The target is a DUF1232 domain-containing protein from a Trueperaceae bacterium, possibly one domain of a longer chain. The site is a group of helices and loops that presents both hydrophobic and charged side chains to a 69-residue, two-helix minibinder. Every structure here, like every gain, loss or tie in binding, is a computational estimate rather than a measurement.

Target sequence: MSMLSADKIKEMLTSTDLKKIVSDSETQEKIKAGFGKSFDMVKEQLGDNWQDVKSIYEMSFDSMFDLKTEVKYVSLAALAYLISPYDLLPESKLGALGLVDDVAVLLFAMNYAKPEIIRYAEFKNEQQKELDALAQLKPSDDEAMA

Starting binder: NEEESELSEEERAFIEKTLSHAQNALKFFQSKYAKMIRTGEKDKDLLEFAKAKIDKNKAIIAFAKSELQ

Co-folded model of the target and the binder:
């Protein structure tokens, strides 16, 4: 019947139903809170895959980064699936997604978001360069110009 | 066509990875849940989270084994 595959995971995680759920600002705050609450357990469970979850989380909630909307919604759906209570993603809305392991959801989200993850790393690198450059200048030009 | 959609090599590999991941996750969450019960964990959201993960991974294992048969 319904066979688990990358295409089926894509179809479900990009679905209109999940987009509606995760585009809600209250739901996004619950994802943030659940991430903080479940953080240590999920980090320990995922081991080497944890950096991917951290990258998706940071990118999705960084207000200074203009993340593509479709990537943001897939990322939020994956985070909600991975680190939030199931009441944010009720089983009636999940369909076959309820039979997908957490690692598979994470790997799909990483692959789906890969161009934005690369762009985010470049964005953070440029921010750090600006901070480093500022740290090499006098604290205030107004004070120095006397 | 009438190959009965026997699993392709790629499909079988995906389901085998799913099974392996779910088995590892089940062990992890069963151990965490048992420890939380033993130590009197008061955060019912963490208890429900671990229990939900146990139930989910049990279902995934059953499904994956059925697909591989």
């Amino acid at each position: 019947m319904s066979m688990l595959s990358a295409d089926k995971i894509k179809e479900m995680l990009t679905s209109t139903d999940l987009k509606k759920i995760v585009s809600d600002s209250e739901t996004q705050e619950k994802i943030k809170a659940g991430f903080g609450k479940s953080f240590d357990m999920v980090k320990e469970q995922l081991g080497d895959n944890w950096q991917d979850v951290k990258s998706i989380y940071e990118m999705s909630f960084d207000s200074m980064f203009d993340l593509k909307t479709e990537v943001k919604y897939v990322s939020l759906a994956a985070l909600a699936y991975l680190i939030s209570p199931y009441d944010l993603l009720p089983e009636s809305k999940l369909g076959a997604l309820g039979l997908v392991d957490d690692v598979a959801v994470l790997l799909f989200a990483m692959n789906y978001a890969k161009p934005e993850i690369i762009r985010y790393a470049e964005f953070k690198n440029e921010q750090q360069k600006e901070l480093d450059a500022l740290a090499q200048l006098k604290p205030s030009d107004d004070e120095a110009m006397a | 066509n009438e190959e009965e959609s026997e699993l392709s090599e790629e499909e079988r590999a995906f389901i085998e990875k799913t099974l392996s991941h779910a088995q590892n996750a089940l062990k992890f969450f069963q151990s965490k849940y048992a420890k939380m019960i033993r130590t009197g964990e008061k955060d019912k959201d963490l208890l429900e989270f671990a229990k939900a993960k146990i139930d989910k991974n049990k279902a995934i294992i059953a499904f994956a084994k059925s697909e591989l048969q």

At one end of the starting interface, binder F28, F29, M36, L46 and F49 gather around target M41. In the middle, binder K53 and K56 form salt bridges with target D102, while binder T18 and H21 hydrogen-bond to target D101. At the other end, binder F14 and F63 lie against target L4, and binder I60 and F63 against target L99. Each design is made from the best binder so far, called the parent, and compared with it.

The first design carries H21K, in helix 1, and loses to the parent on predicted affinity. The histidine hydrogen-bonds to target D101 and rests against target V103. Lysine might seem a natural partner for an aspartate, but the variant cannot be placed reliably on the target, so there are no new contacts to explain the loss.

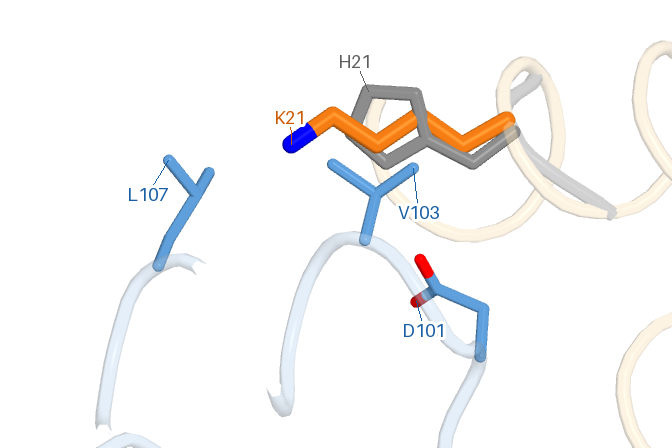
H21K overlaid on the parent's pose near target D101, V103 and L107, with the old side chain in gray, the new one in orange and target residues in blue. The close-ups each come from a single predicted structure, whose polar contacts are dashed; a bond that most other predictions lack is treated as absent in the text.

The next design combines F14L in helix 1 with L46E and K56Y in helix 2. Computed affinity: a steep decline from the parent. In the parent, F14 touches target L4, S5 and I9, L46 meets target M41, and K56 bonds to target Y81 and D102. The variant has no dependable pose. Putting a charge beside methionine and removing a salt bridge are both plausible costs, but the substitutions cannot be judged separately.

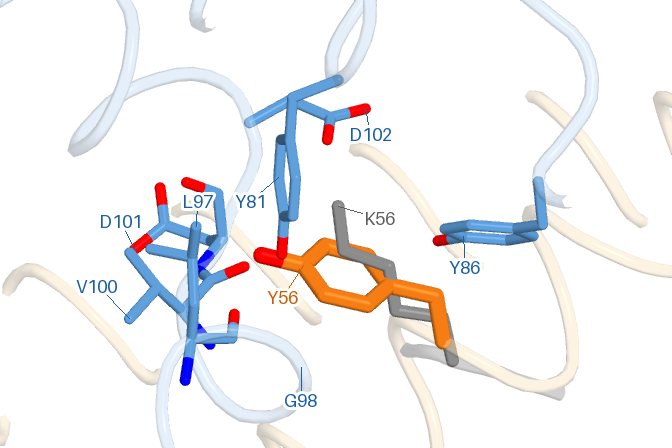
K56Y overlaid on the parent's pose, with target Y81, Y86, D101 and D102.

F63Y, in helix 2, leaves the modelled association about where the parent has it. Tyrosine keeps the ring's contacts with target L4 and L99 and reaches target M3, hydrogen-bonding to its backbone. Elsewhere, binder T18 gains contact with target L4 but loses its hydrogen bond to target D101. These changes may offset one another, and the parent keeps F63.

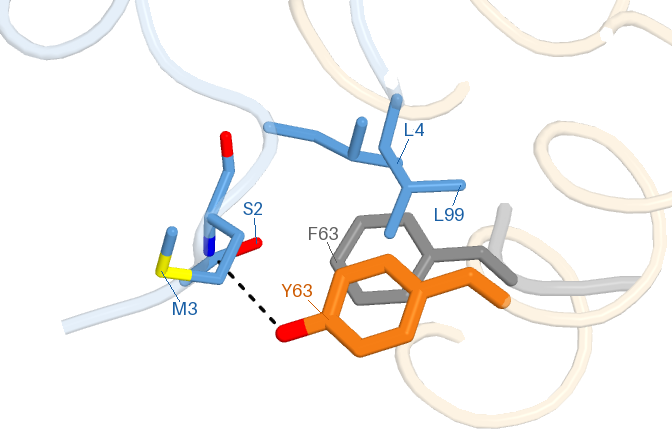
F63Y beside target S2, M3, L4 and L99.

T18Y, in helix 1, seems to hurt predicted binding. Threonine hydrogen-bonds to target D101, whereas tyrosine lies against target A104, and binder H21 also loses its bond to D101. The ring is probably too large to preserve the polar contacts around this aspartate.

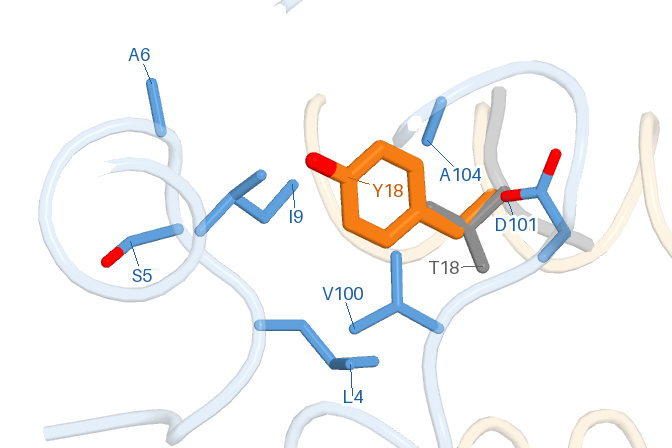
T18Y among target L4, I9, D101 and A104.

As for T18K, the binder is expected to bind far worse than the parent. No trustworthy pose emerges to show what replaces the threonine's bond to target D101. Taken with the tyrosine result, this suggests that position 18 has little room for a long side chain, even one whose charge complements the target.

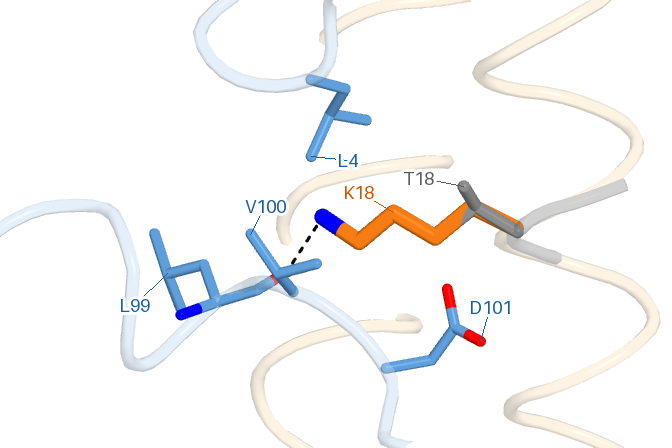
T18K with target L4, L99, V100 and D101.

Together, E11K and F28K in helix 1 and D45E in helix 2 are a predicted loss for binding. Position 11 has no persistent contact before or after, and position 45 keeps its salt bridge to target K37. Position 28 trades aromatic packing against target M41, E44 and Q45 for a hydrogen bond to the E44 backbone. Binder K32 and K56 pick up contacts, while T18 loses its bond to target D101. The missing ring is a reasonable suspect, though this design does not isolate it.

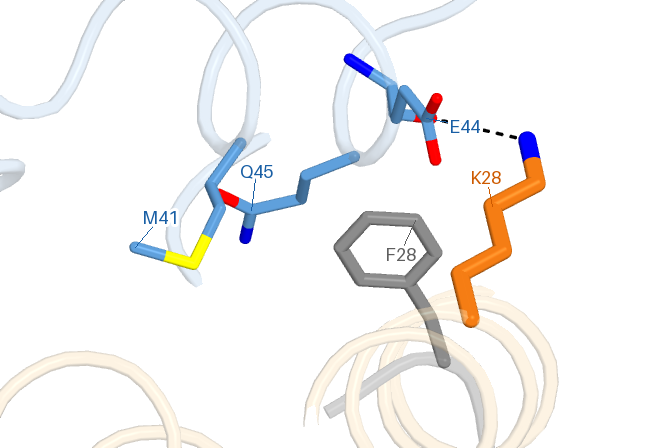
F28K beside target M41, E44 and Q45.

The L7A design, altered in a binder loop, ties with the parent on computed affinity. Neither leucine nor alanine holds a lasting contact with the target, which probably explains the indifference. Binder K32 gains contact with target M41 without evident benefit, and the starting binder remains the parent.

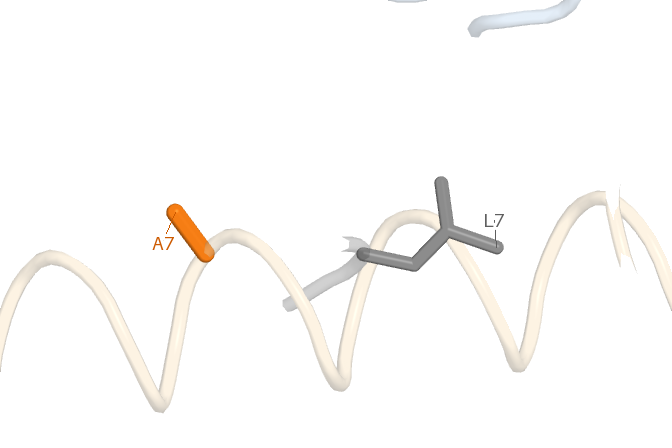
L7A with the old binder overlaid on the new pose, and no target residue near enough to draw.

Next comes H21V, in helix 1. Predicted affinity: no real departure from the parent. Valine still sits against target D101 and V103 but cannot make the histidine's hydrogen bond. Either that bond contributes little or the nonpolar contact compensates for it. The substitution is not kept.

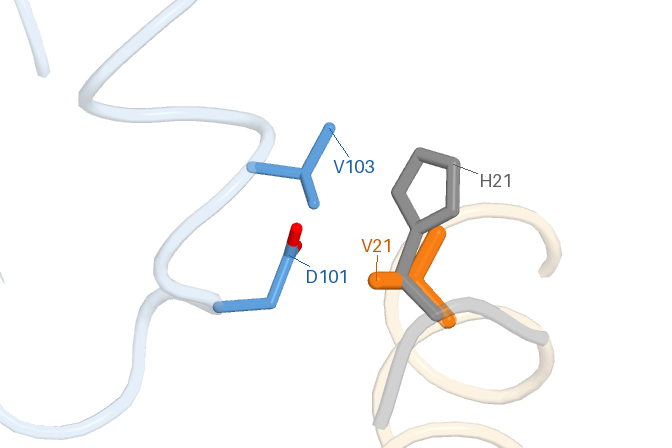
H21V next to target D101 and V103.

Relative to the parent, A59R in helix 2 strengthens the modelled association. Alanine only grazes target L99, while arginine reaches target E91 and forms a salt bridge. The new charge pair appears to outweigh the accompanying loss of the hydrogen bond between binder T18 and target D101. This design becomes the parent.

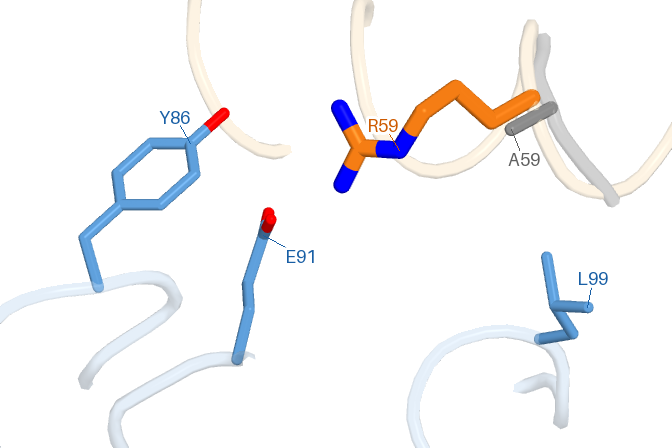
A59R with target Y86, E91 and L99.

On this background, H21R seems to help predicted binding. Arginine retains the contacts with target D101 and V103 and replaces the histidine's hydrogen bond with a salt bridge to D101. Charge alone is an unlikely explanation, since lysine fares poorly here in the starting binder. The flat guanidinium group may meet the carboxylate with better geometry. H21R is carried forward with A59R.

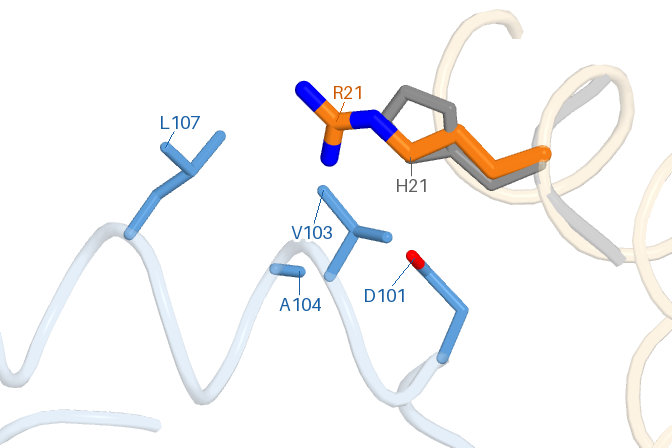
H21R beside target D101, V103, A104 and L107.

With I15L and R21M in helix 1 and L46P in helix 2, the binder ends up with far worse computed binding. Position 15 loses its faint contact with target S2 and L4. Methionine at 21 still touches target D101 and V103 but gives up the salt bridge. Leucine at 46 brushes target K37, S38 and M41, and proline only M41. Proline also lacks the backbone NH that a helix uses for hydrogen bonding, so local distortion may add to the cost of the lost charge pair.

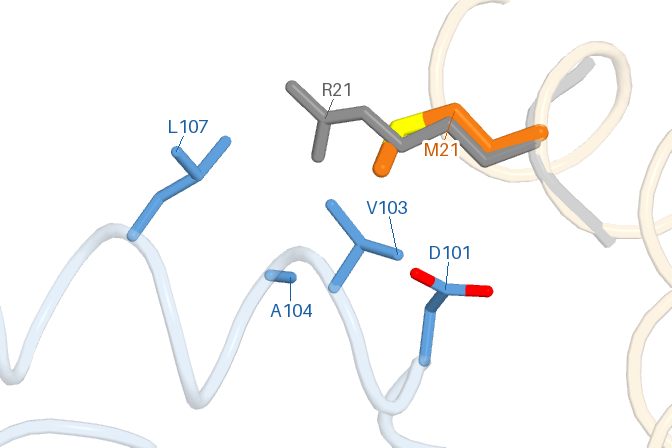
R21M beside target D101, V103, A104 and L107.

I60F, in helix 2, is a large loss for predicted binding. Isoleucine rests on target L99 and D101. Phenylalanine keeps both and adds target L4 and V100, and binder D43 regains a salt bridge with target K37. The contacts do not explain the loss, although the ring may crowd a space better fitted to isoleucine.

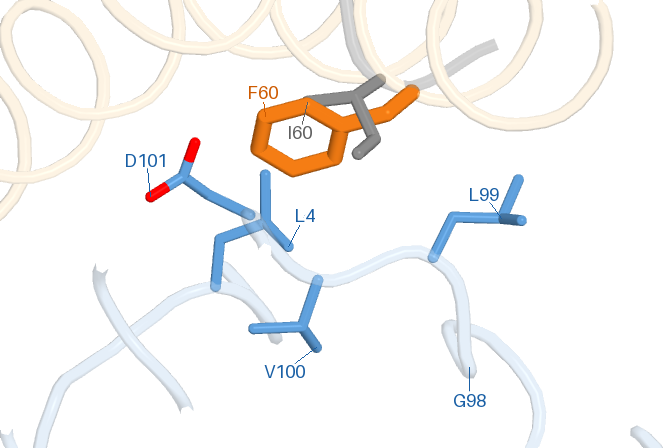
I60F among target L4, L99, V100 and D101.

F63Y, now made in the parent carrying R21 and R59, ties on modelled affinity. Either ring lies against target L4 and L99, and this time tyrosine adds no hydrogen bond. The hydroxyl appears dispensable in both backgrounds, and F63 stays.

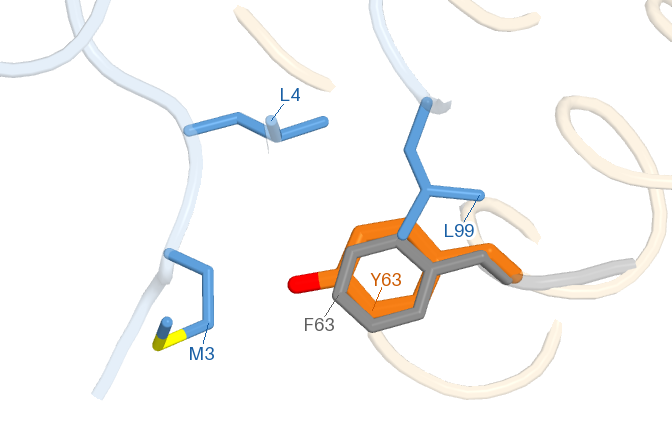
F63Y with target M3, L4 and L99.

E11D, F14L and T18S are made together along helix 1. Expected affinity: an improvement over the parent. Aspartate at 11 settles against target S2, which glutamate only skims. Leucine at 14 keeps target L4 but lets go of S5 and I9. Serine at 18 hydrogen-bonds to target D101, which the threonine in this parent hardly reaches, while binder F63 loses contact with target L4. Smaller side chains may let the helix seat more comfortably, but no single one can take the credit. All three pass into the new parent.

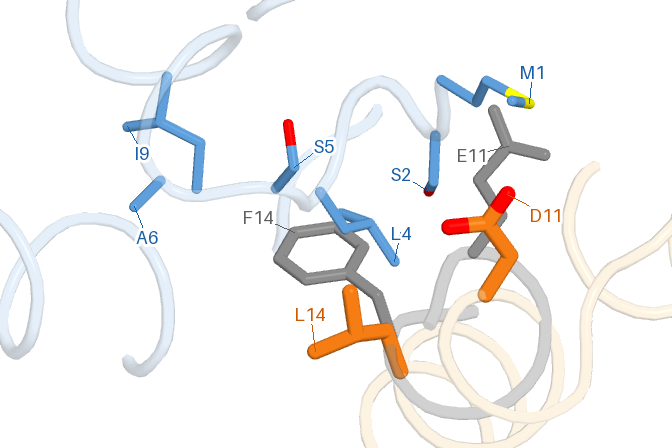
F14L and E11D near target M1, S2, L4, S5 and I9.

A50I, K56S and R59Y, all in helix 2, greatly weaken the predicted association relative to the parent. Isoleucine at 50 makes fuller contact with target M41 than alanine does, and binder K32 gains contact with that methionine as F29 loses it. Serine at 56 touches target Y86 in place of Y81 and drops the salt bridge to target D102. Tyrosine at 59 lies on target L99 and drops the bridge to target E91. The added packing probably cannot repay the lost charge pairs, though the individual costs are unknown.

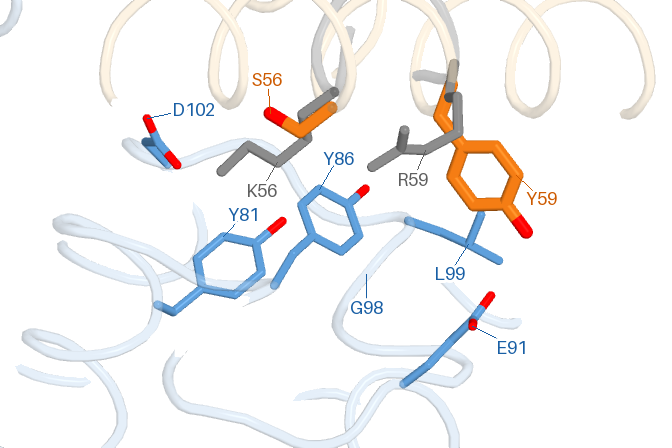
K56S and R59Y with target Y81, Y86, E91, L99 and D102.

F28V, in helix 1, seems not to matter for computed binding. Valine keeps the contacts with target E44 and Q45 but not M41. Binder A25, F29 and K32 gain contacts with target Q45, V42 and M41, respectively, while binder M36 leaves target M41 and binder D45 loses its bridge to target K37. Neighbors apparently compensate for the smaller side chain, so a ring is not essential here. The parent is unchanged.

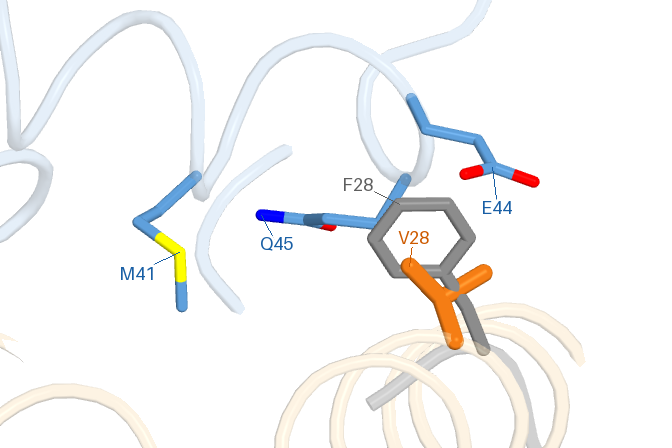
F28V beside target M41, E44 and Q45.

The best design overall carries E11D, F14L, T18S, H21R and A59R. It is predicted to bind far better than the starting binder, and its interface is modelled with confidence.

Final binder: NEEESELSEEDRALIEKSLSRAQNALKFFQSKYAKMIRTGEKDKDLLEFAKAKIDKNKRIIAFAKSELQ

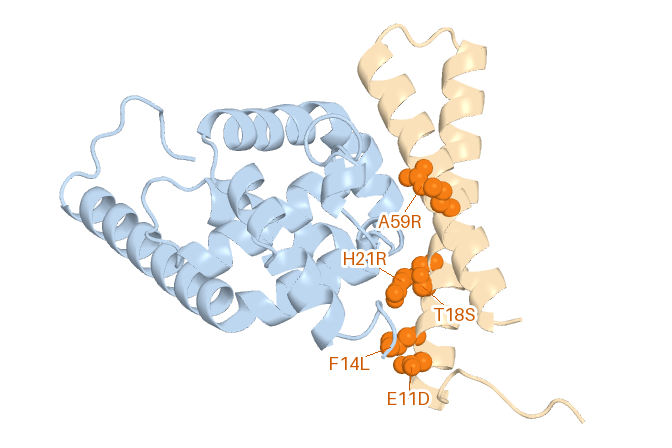
The whole final complex, with the target in pale blue, the binder in pale orange and side chains that differ from the start as orange spheres.

The predictions favor a binder that meets the target's acidic residues with well-placed positive charges: arginine at 21 for target D101, arginine at 59 for target E91, and lysines at 53 and 56 for target D102. The arginines have the clearest support, each from a single substitution. Binder position 18 suits a small hydroxyl-bearing residue, with serine favored in the company of D11 and L14.

Hydrophobic contacts flank this polar center. Binder F28, F29, M36, L46 and F49 surround target M41, while binder L14, I15, I60 and F63 cover the patch around target L4 and L99. Valine is tolerated at 28 and tyrosine at 63. The predictions argue against tyrosine or lysine at 18, lysine at 21 and phenylalanine at 60. With less certainty, because the substitutions come in groups, they also disfavor lysine at 28, glutamate or proline at 46, and giving up the salt bridge at 56.